Designing a nanobody against a fungal DHBP synthase

The target is 3,4-dihydroxy-2-butanone 4-phosphate (DHBP) synthase from a basidiomycete fungus, an enzyme of riboflavin biosynthesis. The site spans several helices and loops, with arginine and lysine side chains set around a patch of leucine, proline and glycine.

Target sequence: MSTSTSARTKKAPTRVRNTSAGHGHGATPPASTTSSSSATALATASASASASASSAPSTQGAEEHWQLDSIEDALVDIRRGEFVVVVDDMDRENEGDLIIAAHNISTEQMAWLIRHSSGYICICLPAQRLEELDIKMMVEDNQDKNKTAYTVTVDYRHGTTTGISAHDRALTAVKLTDPSSTAADFSRPGHLVPLRAVDGGVLARKGHTEASIDLCRLAGLPPAGIICELVKADDPMGSMARRDDCFKFARDWGLKMISIEQIEQYRKQKGL

Starting nanobody: EVQLVESGGGLVQAGGSLRLSCVASGITIEGIIMAWYRQPPGNERDWVATIAGDDTDYADSVKGRFTVSRDNAKNTLYLQMNSLEPEDTATYYCWDTYHWIWGQGTLVTVSS

Computed backbone of the complex, before any changes:
Amino acid sequence: MSTSTSARTKKAPTRVRNTSAGHGHGATPPASTTSSSSATALATASASASASASSAPSTQGAEEHWQLDSIEDALVDIRRGEFVVVVDDMDRENEGDLIIAAHNISTEQMAWLIRHSSGYICICLPAQRLEELDIKMMVEDNQDKNKTAYTVTVDYRHGTTTGISAHDRALTAVKLTDPSSTAADFSRPGHLVPLRAVDGGVLARKGHTEASIDLCRLAGLPPAGIICELVKADDPMGSMARRDDCFKFARDWGLKMISIEQIEQYRKQKGL
Amino acid sequence: EVQLVESGGGLVQAGGSLRLSCVASGITIEGIIMAWYRQPPGNERDWVATIAGDDTDYADSVKGRFTVSRDNAKNTLYLQMNSLEPEDTATYYCWDTYHWIWGQGTLVTVSS
Repeated sequence: MSTSTSARTKKAPTRVRNTSAGHGHGATPPASTTSSSSATALATASASASASASSAPSTQGAEEHWQLDSIEDALVDIRRGEFVVVVDDMDRENEGDLIIAAHNISTEQMAWLIRHSSGYICICLPAQRLEELDIKMMVEDNQDKNKTAYTVTVDYRHGTTTGISAHDRALTAVKLTDPSSTAADFSRPGHLVPLRAVDGGVLARKGHTEASIDLCRLAGLPPAGIICELVKADDPMGSMARRDDCFKFARDWGLKMISIEQIEQYRKQKGL
Repeated sequence: EVQLVESGGGLVQAGGSLRLSCVASGITIEGIIMAWYRQPPGNERDWVATIAGDDTDYADSVKGRFTVSRDNAKNTLYLQMNSLEPEDTATYYCWDTYHWIWGQGTLVTVSS
């Protein structure tokens, strides 16, 4: 069963450091050791004499199948410029975001993100950076249910065309993190959406915005994260991925999966 | 106003050592995450080392040779660089992960 073809995992694109050559989509993807979990769920649903035996074992098994990765392992991936899947509380949005450090995101990584997400790609920045670049809040009266702090959208002015392509959005993201960039280097509106992170990170607000900033800070990187919500794979209606869908996606693509609560607890434990 | 001022760079022969300092003002560095970066001539800034509380982490290229530390009483971050190699030639910057501020850096040149 664990043949290379059936166990193969797809691979999200990684950044190639210090070279312009060889930006290609690397190898992809494989198969599984997970056929037993599917068969077990069906067998358990049909077998049990207890009150919860039928489909309930699959619910219990789903919790046991959720293998959130450690924050330390996810930080290695963030530092390497790789994507991580981050899920929030089931009682909040019950969604997962793809998160990657913004400072060195590649065109290929942005293109991959566009294909596997809602496409409403945001860059999370501290309030100080937004003030330095004179990027203002999108509206004065924030009517978003979760109070996500959307700013006016931006495009980098130099070396871009319309601003919407994977190239242009990746360049805009990188230049938002570049200490040499000034407010005049960005046009408004644009096609990348900055979000203002609350000072204090996930300890102050338990959102993906703050989670991305915290992950970058904990990795020792510029505190700027690219986030976008996962959509359910292979759903022609484009529905949003829930926690189980996010876990499958992470396993299929070989990505780490963590939760916002894990980041919160990690920070509390470390005094960070 | 937050300022980070790097010093201690210079010309050193391969195999030698240098200790870089980063004096912070306008913030207290105790309890925040600090990092060292370097920018070789004509290249991107590369991460070198991070200190978070008592935990440290290093780029593979410098592990075992470089040590990051801090003196909270002096509000100063240090980078001890041993067994220097020509490829360590770069301008070195300290970085406060909470304040988007880079200093002028301090140039380290390692001659063969």

Residues are numbered sequentially along each chain, not by an antibody scheme. All structures and outcomes here are computational predictions, not measurements.

In the starting model, the binder's CDR3 lies against the target's R217 to A224 stretch, CDR1 meets L218 and L272, and CDR2 reaches R79 and K270. Framework residues also take part. Each step is compared with the reference, the best design so far. Changed residues always belong to the binder.

The first step is Y98K in CDR3, where the tyrosine rests against the target's R217. Predicted affinity decreases. The model cannot place the variant with confidence, possibly because lysine brings a positive charge next to arginine.

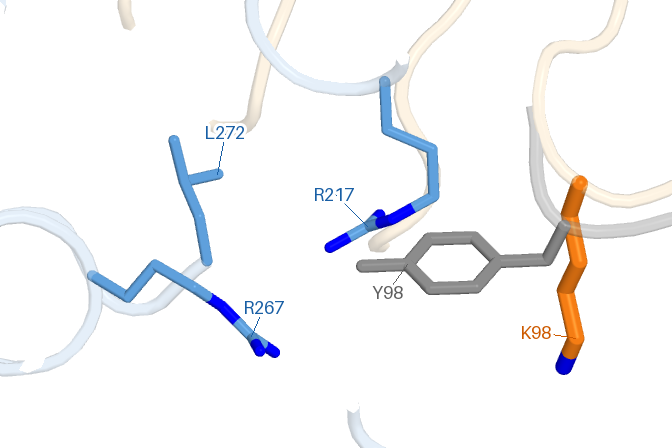
Y98K near target R217, R267 and L272, with the old side chain gray, the new one orange and target residues blue. These views use one predicted model apiece and draw its polar contacts as dashes; some don't hold up in repeat predictions, and the text doesn't count them.

Step 2 is A52F+I101L. A52 in CDR2 sits against the target's L272, while I101 in CDR3 only grazes Q128. The pair scores below the reference. Its binding position is uncertain, and although phenylalanine adds far more bulk than the isoleucine-to-leucine swap, this step cannot separate the two.

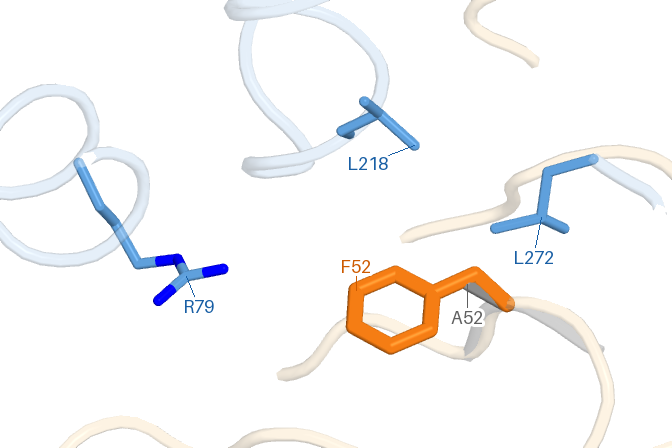
A52F near target R79, L218 and L272, with the variant laid onto the earlier pose.

Next comes D55I, replacing a CDR2 aspartate that forms a salt bridge with the target's K270. Predicted binding is essentially unchanged, and the starting design remains the reference. The binder shifts and isoleucine lies against K270, so nonpolar contact with the lysine may make up for the lost charge pair.

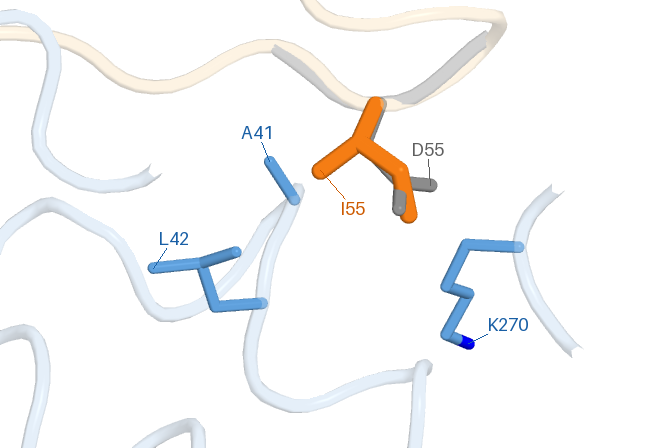
D55I near target A41, L42 and K270, with the old binder laid onto the new pose.

Step 4, Y98D, again replaces the tyrosine lying on the target's R217. Predicted affinity increases, and this design becomes the reference. Aspartate forms a salt bridge with R217. Together with the lysine result, this suggests that a complementary charge suits the spot better than an aromatic ring or a like charge.

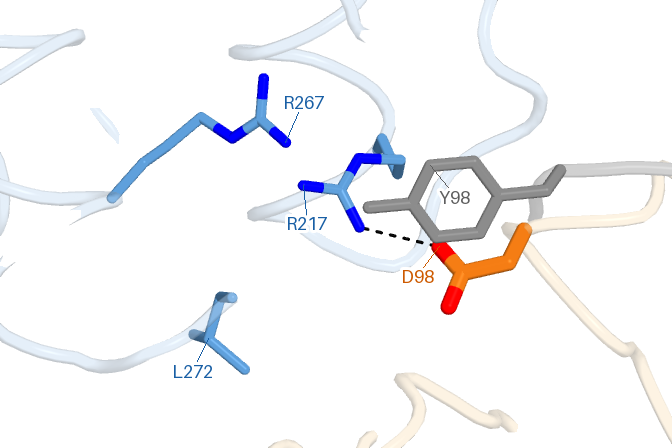
Y98D near target R217, R267 and L272.

D57N alters a CDR2 aspartate that both leans on the target's R79 and pairs with its charge. The change is predicted to be tolerated, with no real gain, and is not kept. Asparagine stays against R79 and hydrogen-bonds to it, apparently an adequate substitute. Elsewhere, the binder's D55 comes close to the target's similarly charged E72.

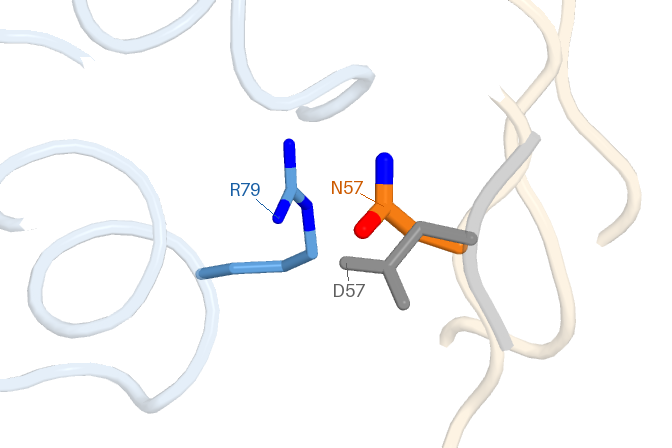
D57N beside target R79.

Step 6 is I33H in CDR1, where isoleucine nestles against the target's R217 and L218. Predicted binding is sharply reduced. No reliable arrangement of the complex emerges, but a polar ring is plausibly a poor match for leucine and the hydrocarbon stem of arginine.

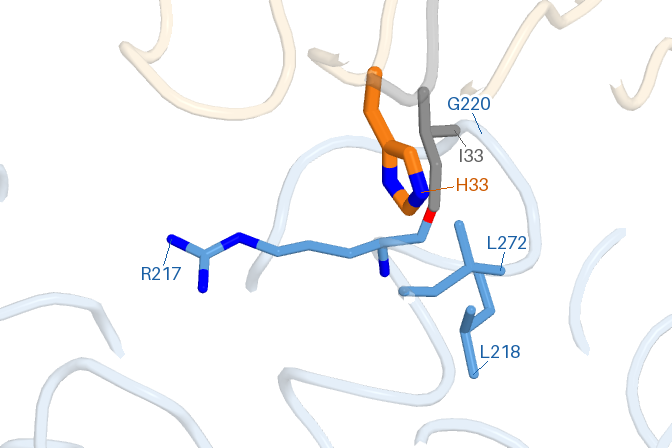
I33H near target R217, L218, G220 and L272.

Step 7 makes A52F alone. In the current reference, the alanine only brushes the target's L272. The change is computed to be strongly unfavorable, and the docking becomes uncertain. Phenylalanine is thus harmful without I101L, perhaps because a light contact does not mean there is room for a ring.

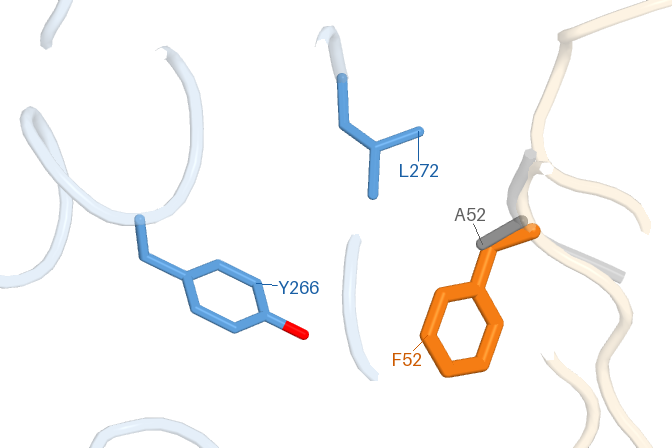
A52F near target Y266 and L272.

D57N+T97Q combines a change to the aspartate paired with the target's R79 and one to a CDR3 threonine resting on R217. It scores far below the reference, with no dependable model of the complex. Since D57N alone is neutral on this same reference, glutamine is the likely cause; it may be too long for the space.

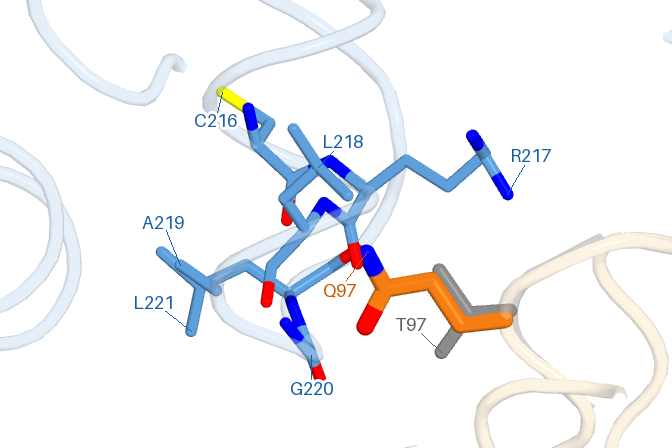
T97Q near target residues C216 to L221, with the variant laid onto the earlier pose.

Step 9 is D55N+D98E, changing the aspartates that form salt bridges with the target's K270 and R217, respectively. Predicted affinity decreases. The binder moves, N55 keeps only a faint contact with K270, and E98 lies along R217 with the salt bridge intact. The lost charge at 55, the longer acid at 98, or both could be responsible.

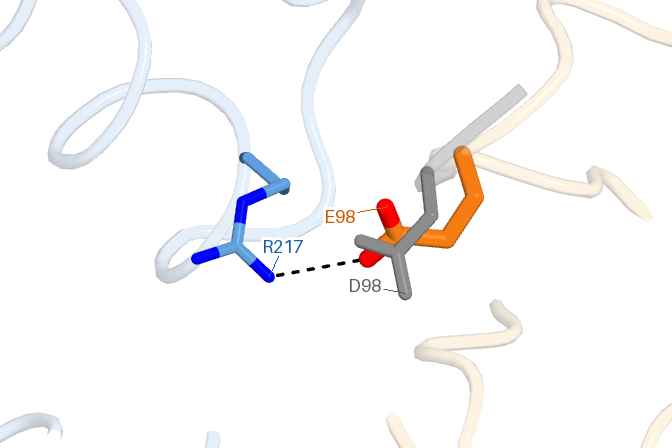
D98E beside target R217.

D98W puts tryptophan in place of the aspartate paired with the target's R217. This is predicted to be severely damaging, and the model finds no convincing placement. Tryptophan can stack on arginine, but here it removes the charge pair and probably demands too much space.

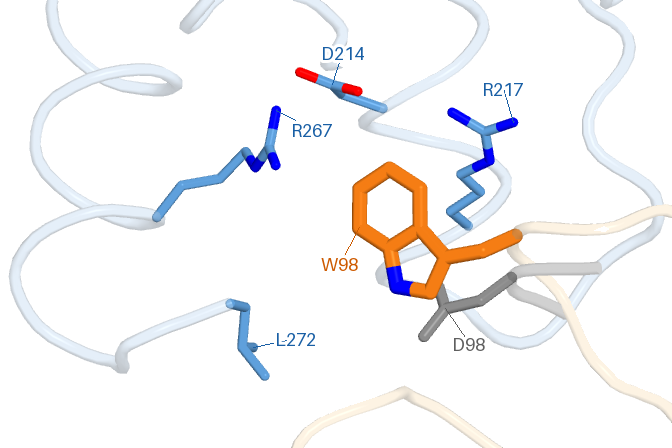
D98W near target D214, R217, R267 and L272.

Step 11, I33W, returns to the isoleucine lying against the target's R217 and L218. Predicted affinity decreases steeply. With no trustworthy structure the reason is a guess, but tryptophan is largely nonpolar, so size and shape seem to matter here as well as polarity.

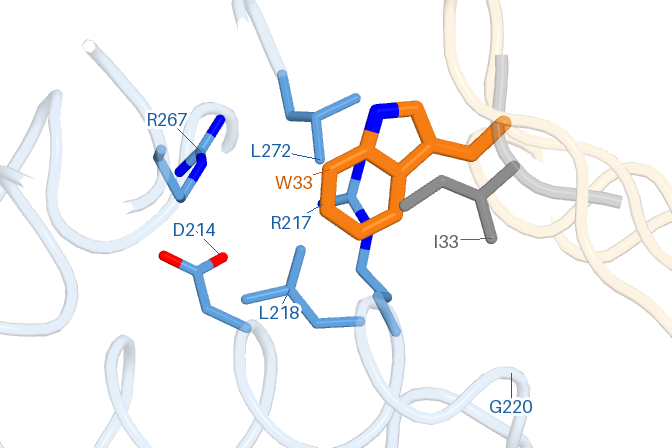
I33W near target D214, R217, L218, G220, R267 and L272.

T97H replaces the threonine that sits on the target's R217. The variant scores well below the reference, and its position on the target is unresolved. Like glutamine, histidine is larger than threonine and lacks its branch next to the backbone, which points to a tight space.

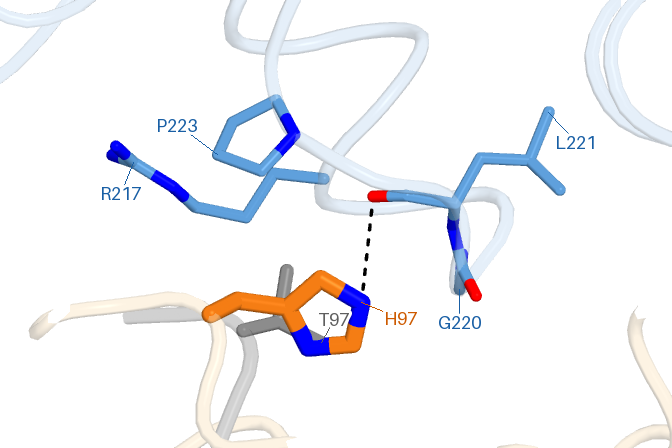
T97H near target R217, G220, L221 and P223.

Step 13 is W95F in CDR3, where tryptophan covers the target's L221, P222 and P223. Predicted binding is greatly improved, making this the new reference. Phenylalanine contacts just P222, so the contacts alone do not explain the gain. The smaller ring may keep a favorable aromatic contact with proline while letting its neighbors settle better.

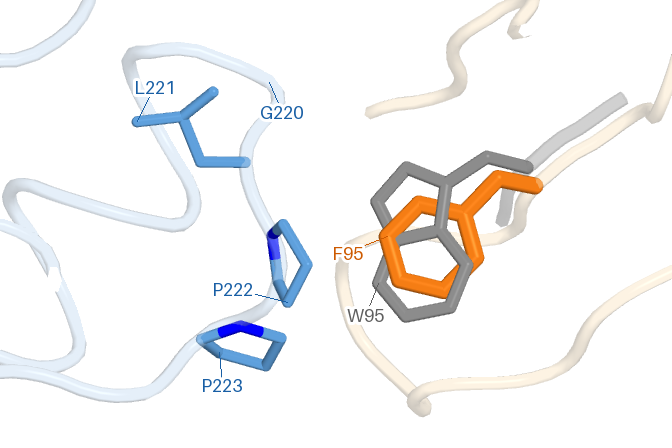
W95F near target G220, L221, P222 and P223.

I33V trims the isoleucine that meets the target's R217 and L218. Predicted affinity stays about level, so I33 remains. Valine holds on to L218 as the binder shifts; the binder's T97 gains a hydrogen bond to the R217 backbone, while its E44 loses a salt bridge to R17. A compact, branched, nonpolar side chain seems to be enough.

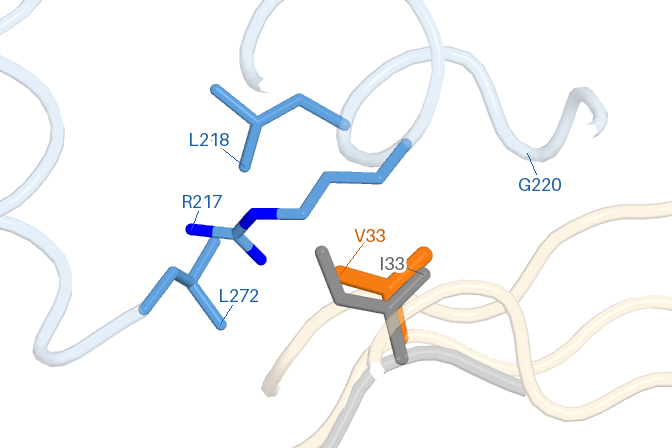
I33V near target R217, L218, G220 and L272.

Step 15, I33N, swaps the same isoleucine on the target's R217 and L218 for asparagine. This is computed to be highly unfavorable. The binder is displaced, and asparagine merely skims R217, L218 and L272. As asparagine is close to valine in size, its polarity is the likelier problem.

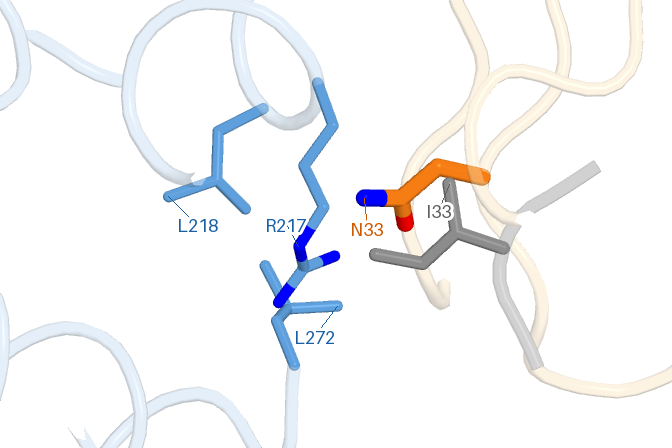
I33N near target R217, L218 and L272.

D55L replaces the aspartate paired with the target's K270. It scores about the same as the reference and is not carried forward. Leucine makes only glancing contact with Y266, and the binder's E44 loses its bridge to R17. As with D55I, the K270 salt bridge appears dispensable.

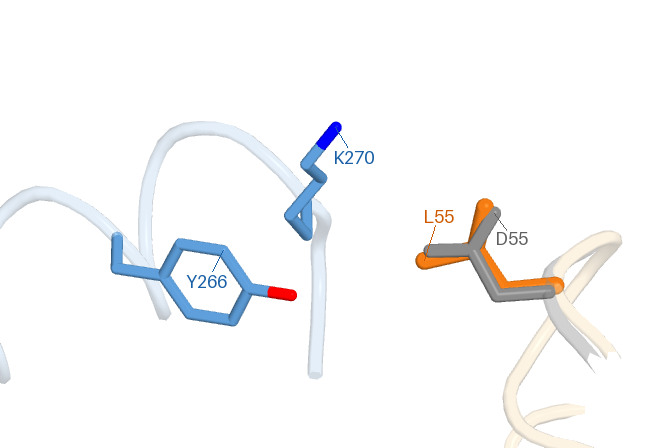
D55L near target Y266 and K270.

Step 17 is D57N+T97V. The aspartate has its salt bridge with the target's R79, and the threonine rests on R217 and G220. The pair is predicted to be advantageous and becomes the reference. N57 still lies against R79 without the charge pair, V97 keeps both of threonine's partners, and the E44 bridge to R17 is lost. Valine has threonine's shape with a methyl in place of the hydroxyl, which may suit a snug site. The earlier neutral D57N result hints that valine supplies the gain, but T97V is never tested alone.

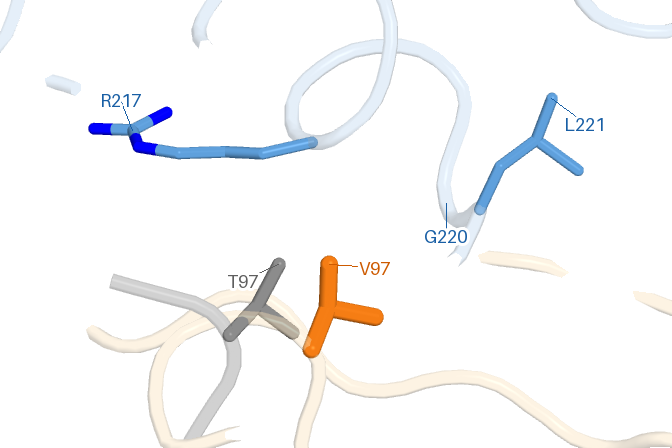
T97V near target R217, G220 and L221.

The best design overall carries D57N+W95F+T97V+Y98D. It scores far above the starting nanobody, and its interface is predicted with confidence.

Final sequence: EVQLVESGGGLVQAGGSLRLSCVASGITIEGIIMAWYRQPPGNERDWVATIAGDDTNYADSVKGRFTVSRDNAKNTLYLQMNSLEPEDTATYYCFDVDHWIWGQGTLVTVSS

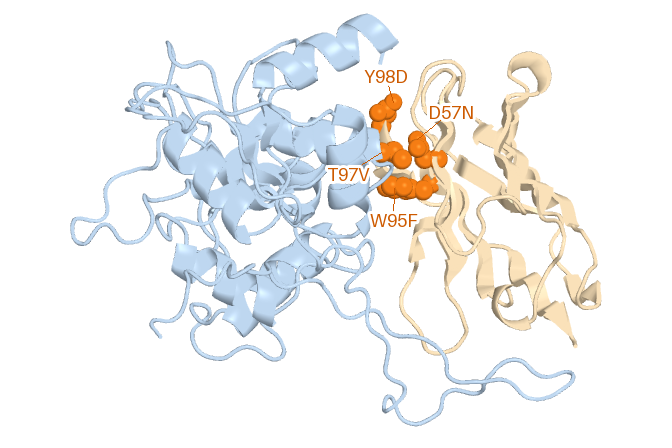
The final complex, with the target pale blue, the binder pale orange and side chains that differ from the start as orange spheres.

The predictions favor a binder that fits closely around the target's R217 to P223 stretch. That means a negative charge at binder position 98 to meet R217, with aspartate the best supported, and phenylalanine rather than tryptophan at 95 over P222. They also favor compact, branched side chains: isoleucine or valine at 33 against L218, and threonine or, probably better, valine at 97 against R217 and G220. Position 52, beside L272, does better as alanine than as phenylalanine.

Several unchanged binder residues complete the modelled interface, though no step tests them. W100 lies among the target's L125, P126, R129, T177 and P222 to A224, while W47 meets R79 and W102 meets P179. Y37 hydrogen-bonds to the G220 backbone, T50 rests on G220, the H99 backbone hydrogen-bonds to Q128, and E44 pairs with R15.

Positions 55 and 57 are more forgiving, since either can give up its salt bridge at little predicted cost. The things to avoid are lysine or tryptophan at 98, larger side chains at 52 and 97, and polar or bulky ones at 33.